The site on the ribonuclease VapC posed a problem of mixed chemistry. Aromatic and aliphatic side chains lay among acidic and amide groups, on a surface built from helices and their connecting loops. A binder had to cover the greasy parts while giving any polar group it buried a partner in place of water.

The target sequence: MLVADTNVLIELFQPTANAEAVQAVWASDQDWHLPGLWIPEFRHILLKYLRSGAILLDEALAILADANAQFAHRTISVNTCECLAIAHRHGFSSYVAEFVLLARQLGCPLLTFDRKLLQLFPDVALKPGS

The starting binder, a nanobody of 116 residues: QVQLVESGGGLVQPRGSLRLSCAASGFTFSVYNISWYRQAPGKEREMVSTIRNFNGRTNYSDSVKGRFTISRDNAKNTVYLHMNSLKPEDTAVYYCNAEGPKGLPWGQGTQVTVSS

Co-folded model of the target and the binder:
């Protein structure tokens, strides 16, 4: 069981140099959970690919449908007040706090490439391939 | 060393069939979206078909839709292009390539020639 950062999740659908590390985790553990924020973040990442010409609209819609089919039922709410409190305490984005808080709530790792998260939250943050 | 090797091309009569193979080494093929391209003499390389890593969704250019089928065998680290109902305009060098890390080299390709 683990929580995935949206930038980790996207590697399953739009591979970059990081894809092999992410896919190795997916092959060993498909029990991934995400806070509700993943939906607008994932959609916006696809919009960036569309605007750059890297994918076509029908491709982006198919990717979004596949991501929703796999992960919509894996979406878990976190306490909004706690998200704000943690973000204020540590001086980072309340968006990021949703991922950290969910991982702590579930007692499982947070997969992320974010160096700040890996440094600030070594109790839960884990880099794919580490 | 990352490498892509295309094979299975040849000379075929119109309405004939061929199966092309694309074998990868030096990286895990299953994690990437794989496309077949083709290039006729004096023309630009064009996308023919793509198979995506997640759920194996496939896309085809209008010129080959209904005649060509892309498939993937992750255990063999190989992608295939099954070409049916071949036409003289399908004559080209066929290449495979992965969407992913920039700078992935093109293979030498495999020649498909459909006689008139």
């Amino acid at each position: 069981m683990l929580v995935a950062d949206t930038n980790v999740l996207i590697e399953l659908f739009q591979p970059t140099a990081n894809a092999e590390a992410v896919q190795a985790v997916w092959a060993s553990d498909q029990d991934w959970h995400l806070p509700g924020l993943w939906i607008p973040e994932f959609r916006h990442i696809l919009l960036k690919y569309l605007r750059s010409g890297a994918i076509l609209l029908d491709e982006a819609l198919a990717i979004l449908a596949d991501a929703n089919a796999q992960f919509a039922h894996r979406t878990i709410s976190v306490n909004t007040c706690e998200c704000l409190a943690i973000a204020h305490r540590h001086g980072f984005s309340s968006y990021v706090a949703e991922f950290v808080l969910l991982a702590r709530q579930l007692g499982c790792p947070l997969l992320t490439f974010d160096r700040k998260l890996l440094q600030l939250f070594p109790d839960v943050a884990l880099k794919p391939g580490s | 060393q990352v490498q892509l090797v295309e094979s299975g091309g040849g000379l075929v009569q119109p309405r004939g069939s061929l199966r092309l193979s694309c074998a990868a080494s030096g990286f895990t093929f299953s994690v990437y979206n794989i496309s077949w391209y083709r290039q006729a003499p004096g023309k630009e390389r064009e996308m023919v078909s793509t198979i995506r890593n997640f759920n194996g969704r496939t896309n085809y250019s209008d010129s080959v839709k209904g005649r060509f089928t892309i498939s993937r065998d992750n255990a063999k680290n190989t992608v295939y292009l099954h070409m049916n109902s071949l036409k003289p305009e399908d004559t080209a060098v066929y290449y495979c390539n992965a969407e992913g890390p920039k700078g992935l080299p093109w293979g030498q390709g495999t020649q498909v020639t459909v006689s008139s």

Residues were numbered sequentially along each chain, not by an antibody scheme. Nothing was tested at the bench, and all structures and effects on binding were computed. Each variant carried one binder mutation and was compared with the current lead, initially the starting design.

Arg57Ile, in CDR2, was predicted to be strongly deleterious. The arginine had lain against the target's Ala62 and Asp66, forming a salt bridge with the latter. With isoleucine, the binder could not be placed reliably, perhaps because a short hydrocarbon offered nothing to the acidic group.

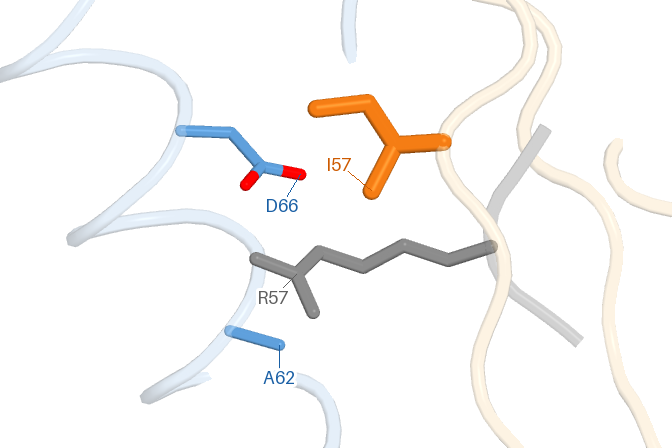
Arg57Ile beside Ala62 and Asp66, with the old side chain gray, the new one orange and target residues blue. These views use one predicted model apiece and draw its polar contacts as dashes; only those that persist from model to model count as bonds in the text.

A strongly deleterious effect was also predicted for Phe54Lys in CDR2. The ring had rested on the target's Phe13, Asp66 and Gln70, whereas the lysine variant had no dependable binding mode. Even with an acid nearby, a flexible, charged chain was apparently a poor substitute for a flat aromatic face.

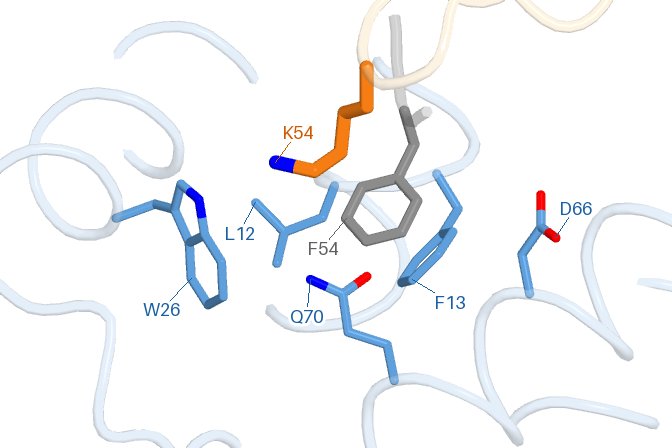
Phe54Lys with the target's Leu12, Phe13, Trp26, Asp66 and Gln70.

In CDR1, Asn33Met was predicted to be highly deleterious. The asparagine had hydrogen-bonded to the backbone of the target's Phe13. Methionine has no amide to make that bond, which may explain why the modelled complex became uncertain.

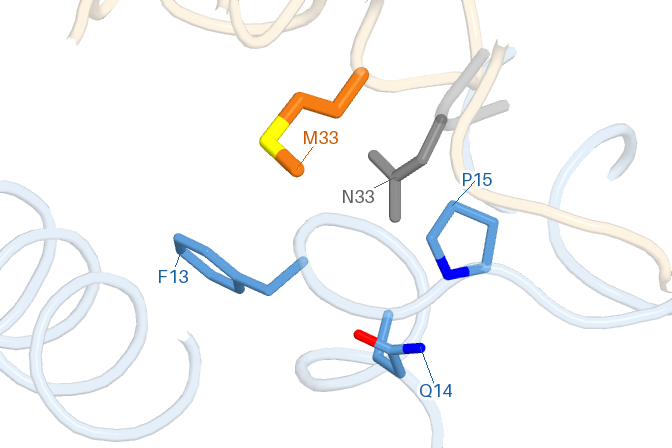
Asn33Met near the target's Phe13, Gln14 and Pro15.

The prediction for Asn53Met, in CDR2, was deleterious. A hydrogen bond had linked this asparagine to the backbone of the target's Leu12. The variant's placement was too uncertain to show whether the lost bond or the longer side chain mattered more.

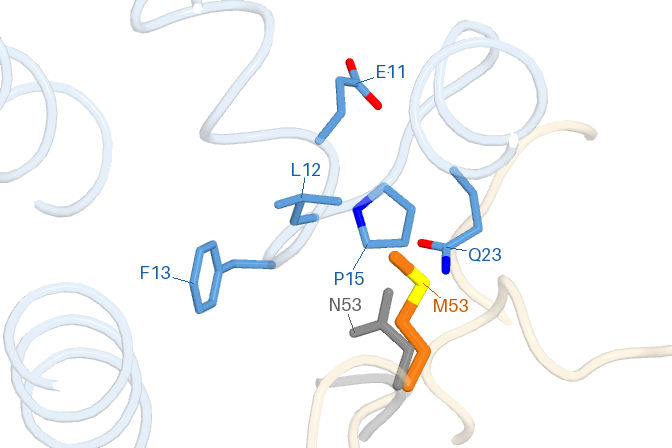
Asn53Met among the target's Glu11, Leu12, Phe13, Pro15 and Gln23.

Glu99Pro, in CDR3, was predicted to be beneficial and became the current lead. Glutamate had only grazed the target's Pro15, while proline nestled against the target's Glu59 and used its backbone to hydrogen-bond with Gln14. Removing a negative charge near an acidic surface and stiffening the loop could both have helped.

The whole binder also shifted. Its Val31 backbone gained a hydrogen bond to the target's Gln23, its Ser35 gained one to Glu59, and its Tyr37 met Leu56. In exchange, binder Tyr32 left the target's Glu20, and binder Arg52 gave up its hydrogen bonds to Gln14 and the Phe13 backbone.

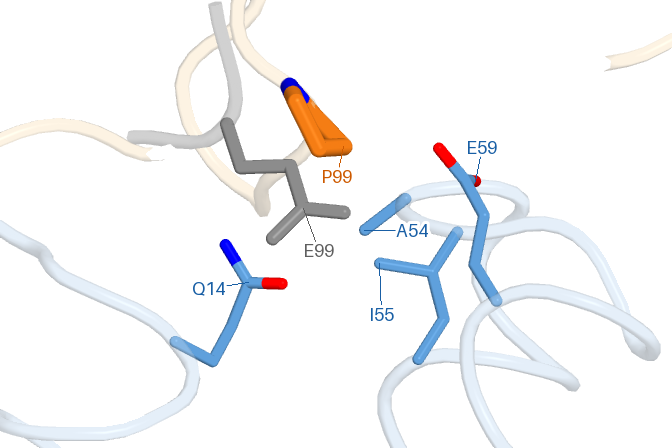
Glu99Pro with the target's Gln14, Ala54, Ile55 and Glu59, the old binder laid onto the new pose.

Ser35Ile, in CDR1, was predicted to be severely deleterious. It removed the hydroxyl that had just found the target's Glu59, and no convincing complex emerged. A bulky nonpolar group probably crowded the carboxylate while leaving it without its partner.

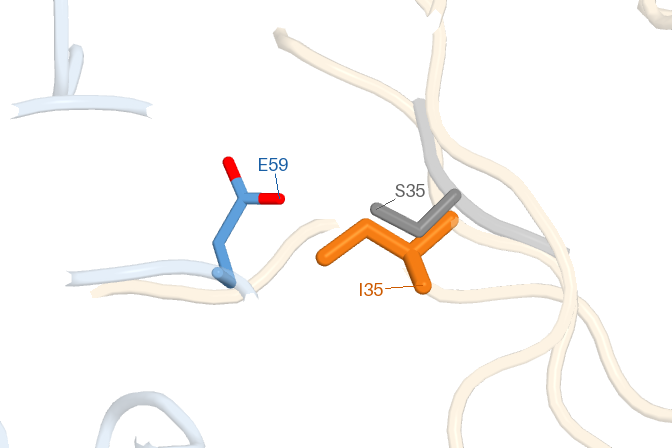
Ser35Ile opposite the target's Glu59.

For Arg52Gly in CDR2, the predicted effect was strongly deleterious. In the current lead, arginine stretched across the target's Phe13 and Ile63 and formed a salt bridge with Asp66, serving both kinds of chemistry at once. Glycine kept no lasting contact. Binder Val31 and Phe54 also lost touch with the target's Glu20 and Gln23, respectively.

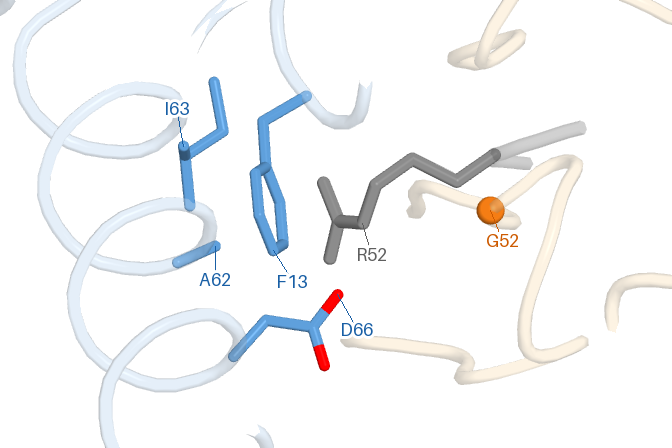
Arg52Gly with the target's Phe13, Ala62, Ile63 and Asp66.

Phe54Tyr added only a hydroxyl, yet was predicted to be highly deleterious. Since the shift, the phenylalanine had sat among the target's Leu12, Phe13, Gln23, Trp26 and Gln70. Tyrosine left the binding mode in doubt. Together with the lysine result, this suggested a snug pocket with little tolerance for a polar tip.

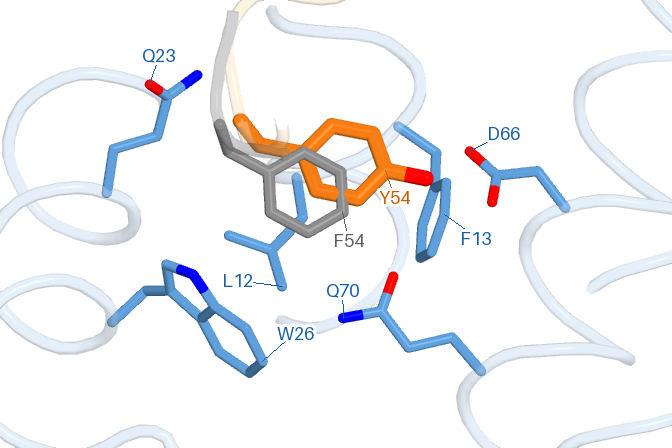
Phe54Tyr, laid onto the earlier pose, with the target's Leu12, Phe13, Gln23, Trp26, Asp66 and Gln70.

Arg52Lys preserved the charge but was predicted to be deleterious. Lysine retained the target's Phe13 and the Asp66 salt bridge, but no longer reached Ile63. Binder Ser35 lost its bond to the target's Glu59, and binder Phe54 drew away from Gln23 and Gln70. New hydrogen bonds, from binder Asn33 to the target's Leu12 backbone and from the binder's Gly100 backbone to Gln14, evidently did not compensate.

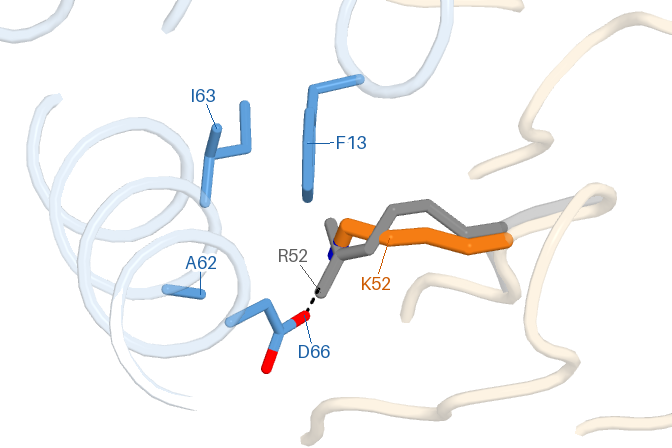
Arg52Lys with the target's Phe13, Ala62, Ile63 and Asp66.

A beneficial effect was predicted for Asn53Gly, which joined Pro99 in the current lead. The asparagine had by then been hydrogen-bonding to the target's Gln23, which glycine merely brushed, so the contacts did not explain the gain. Glycine may have eased the CDR2 turn beside binder Phe54, a view consistent with the poor showing of methionine here.

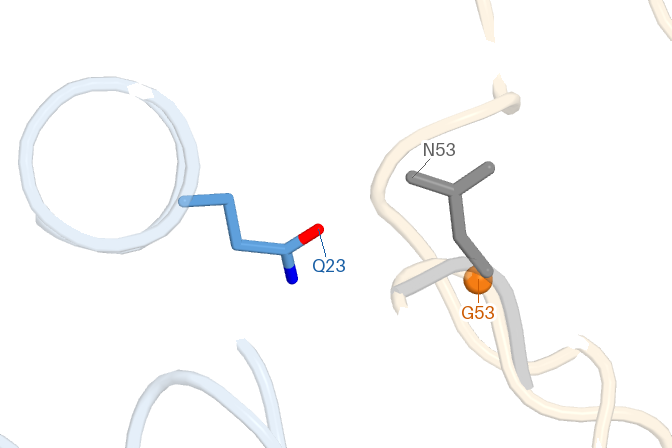
Asn53Gly beside the target's Gln23.

Asn55Leu, also in CDR2, was predicted to be neutral and was not kept. A hydrogen bond to the target's Gln70 gave way to glancing contact with Trp26 and Gln70. Binder Phe54 lost its packing against the target's Gln23 and Gln70, as did binder Arg57 against Asp66. The contacts did not reveal why these losses cost so little.

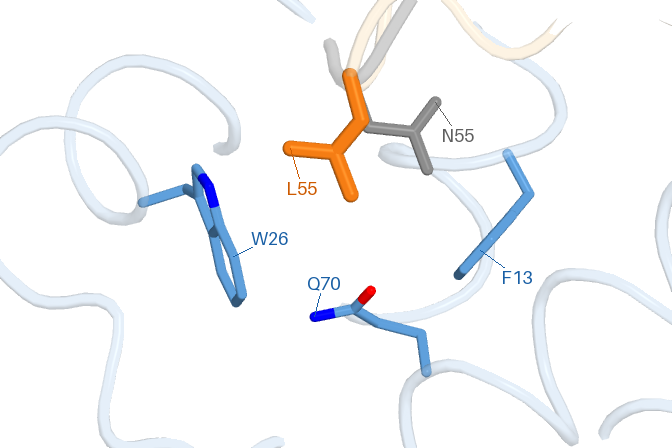
Asn55Leu near the target's Phe13, Trp26 and Gln70.

Asn33Asp was predicted to be deleterious. Aspartate lost the hydrogen bond to the target's Phe13 backbone and only skimmed Phe13 and Pro15. It has asparagine's shape but cannot donate to a backbone carbonyl, a likely cause. Binder Pro99 also lost its bond to the target's Gln14, while binder Arg52 and Phe54 lost packing on Asp66 and Gln70, respectively.

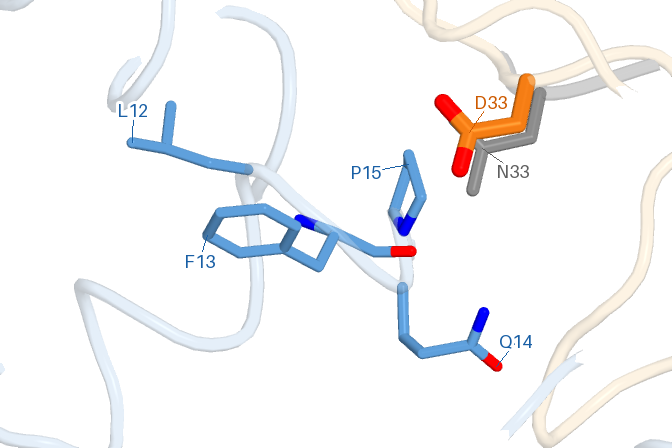
Asn33Asp with the target's Leu12, Phe13, Gln14 and Pro15.

In CDR3, Gly100Ala likewise had a deleterious predicted effect. The glycine had formed a backbone-to-backbone hydrogen bond with the target's Ala54, whereas alanine made only faint contact with Gln14, Pro15 and Ala54. Binder Pro101 came off the target's Ala54, and framework Met47 came off Asp58. Even a methyl group seemed to disturb the loop's approach.

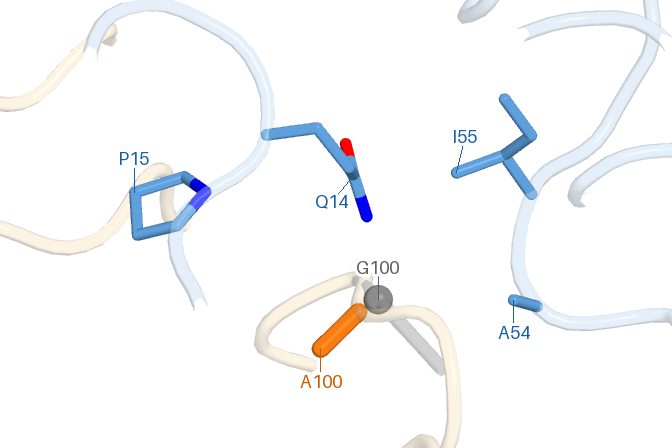
Gly100Ala among the target's Gln14, Pro15, Ala54 and Ile55.

Arg52Lys, now made in the lead carrying Gly53, was predicted to be strongly deleterious. Lysine again formed the salt bridge with the target's Asp66, this time keeping Ile63 and losing Phe13. In neither background did it cover both, which suggested that arginine's reach and broad guanidinium mattered beyond its charge.

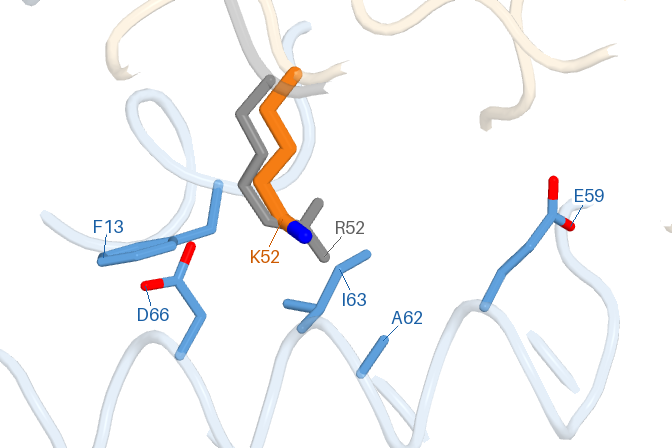
Arg52Lys with the target's Phe13, Glu59, Ala62, Ile63 and Asp66.

The prediction for Pro101Phe in CDR3 was neutral, leaving the current lead unchanged. Proline had leaned on the target's Thr16, Tyr49 and Ala54, but phenylalanine found no stable partner. Binder Pro99 lost the target's Glu59, and binder Gly100 lost its bond to Ala54. The contacts did not account for this tolerance, which cautioned against blaming the Gly100Ala result on that bond alone.

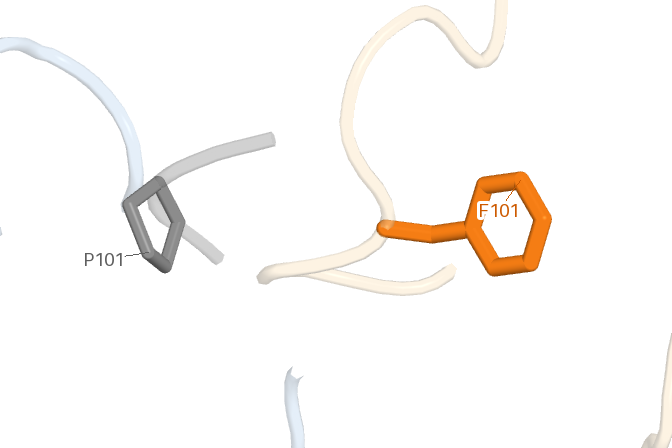
Pro101Phe, with the old binder laid onto the new pose and no target residue close enough to draw.

Phe29Val, in CDR1, was predicted to be beneficial and was carried forward with Gly53 and Pro99. Neither residue made sustained contact with the target. The only contact changes were losses of packing, by binder Val31 on the target's Gln23 and binder Arg52 on Asp66. The gain may have come from how CDR1 settled against the nanobody's own core, but the interface did not explain it.

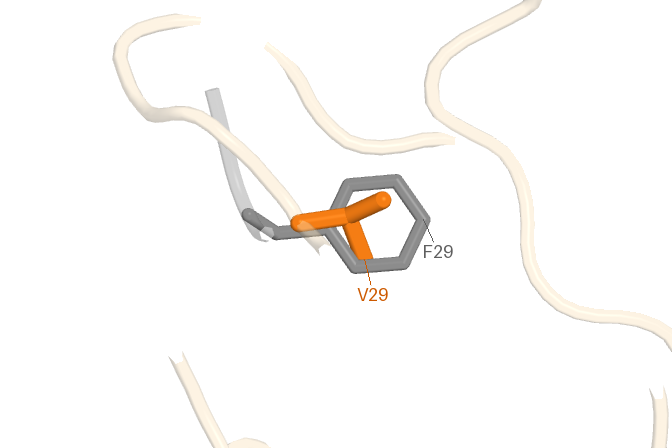
Phe29Val, with no target residue close enough to draw.

Asn33Val was predicted to be severely deleterious. Valine traded the hydrogen bond to the target's Phe13 backbone for packing on Pro15. Binder Arg52 took up a bond to that backbone and regained packing on Asp66, but left Ile63. Binder Val31 gained the target's Ala19, while binder Ser35 and Pro101 lost Glu59 and Ala54, respectively. Like methionine and aspartate, valine lacked a side-chain donor, the simplest explanation for all three results.

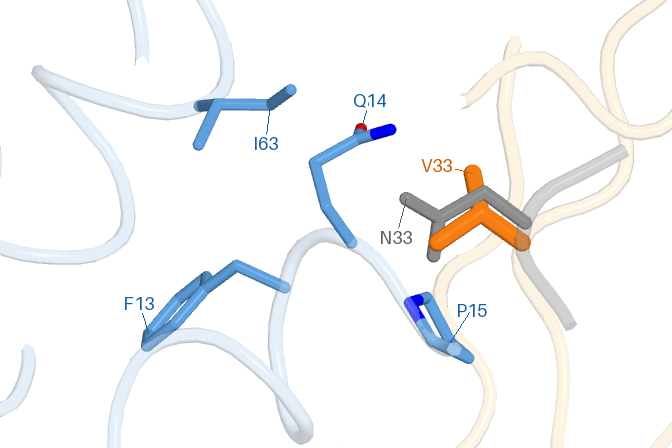
Asn33Val with the target's Phe13, Gln14, Pro15 and Ile63.

A strongly deleterious effect was predicted for Gly100Tyr. In place of glycine's bond to the target's Ala54, tyrosine spread over Pro15, Thr16 and Ala17 and hydrogen-bonded to the Ala17 backbone. Binder Asn55 also gained a bond to the target's Asp66. However, binder Pro99 lost the target's Gln14 and Glu59, and binder Pro101 lost Tyr49. The ring apparently won its contacts by displacing the rest of the loop.

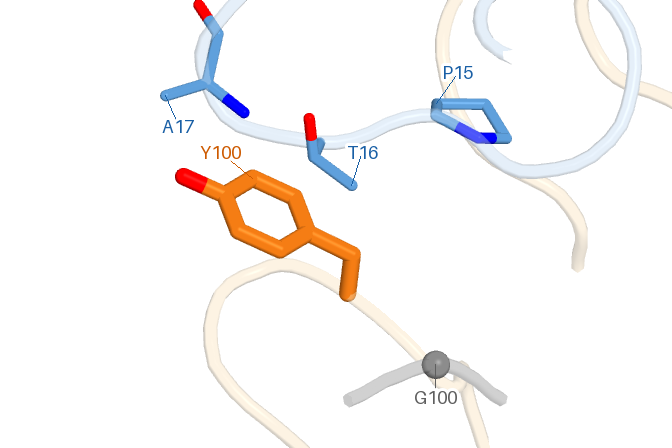
Gly100Tyr with the target's Pro15, Thr16 and Ala17, the old binder laid onto the new pose.

The best design overall combined Phe29Val, Asn53Gly and Glu99Pro. Together they were predicted to be strongly beneficial relative to the start, and the interface was modelled with confidence.

Its sequence: QVQLVESGGGLVQPRGSLRLSCAASGFTVSVYNISWYRQAPGKEREMVSTIRGFNGRTNYSDSVKGRFTISRDNAKNTVYLHMNSLKPEDTAVYYCNAPGPKGLPWGQGTQVTVSS

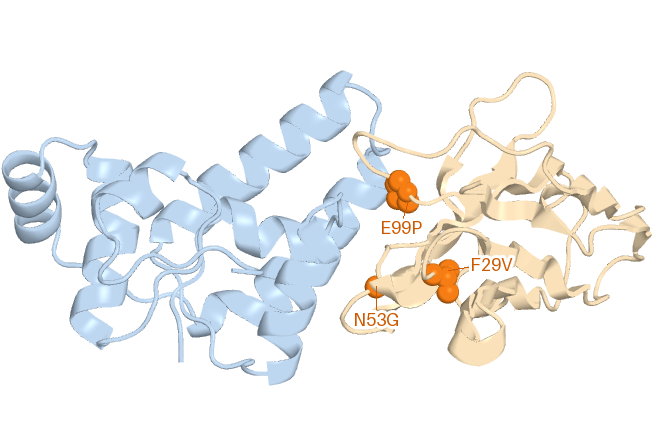
The final complex, with the target pale blue, the binder pale orange and side chains that differ from the start as orange spheres.

Against this target, the predictions favored a binder anchored around the target's Phe13 and its acidic neighbors. Binder position 54 needed phenylalanine against the target's Leu12, Phe13 and Trp26, and position 33 needed asparagine for the Phe13 backbone. Arginine at 52 spanned the target's Phe13, Ile63 and Asp66, with arginine at 57 also pairing with Asp66. A small hydroxyl at binder position 35 suited the target's Glu59, supported by framework Tyr37 and Met47, which were never varied.

The predictions also favored proline at binder position 99, glycine at 53 and 100, and valine over phenylalanine at 29, while 55 and 101 each tolerated the one substitution tried. They argued against hydrocarbon side chains at 33, 35 or 57, a polar tip at 54, lysine or glycine at 52, and added bulk at 100.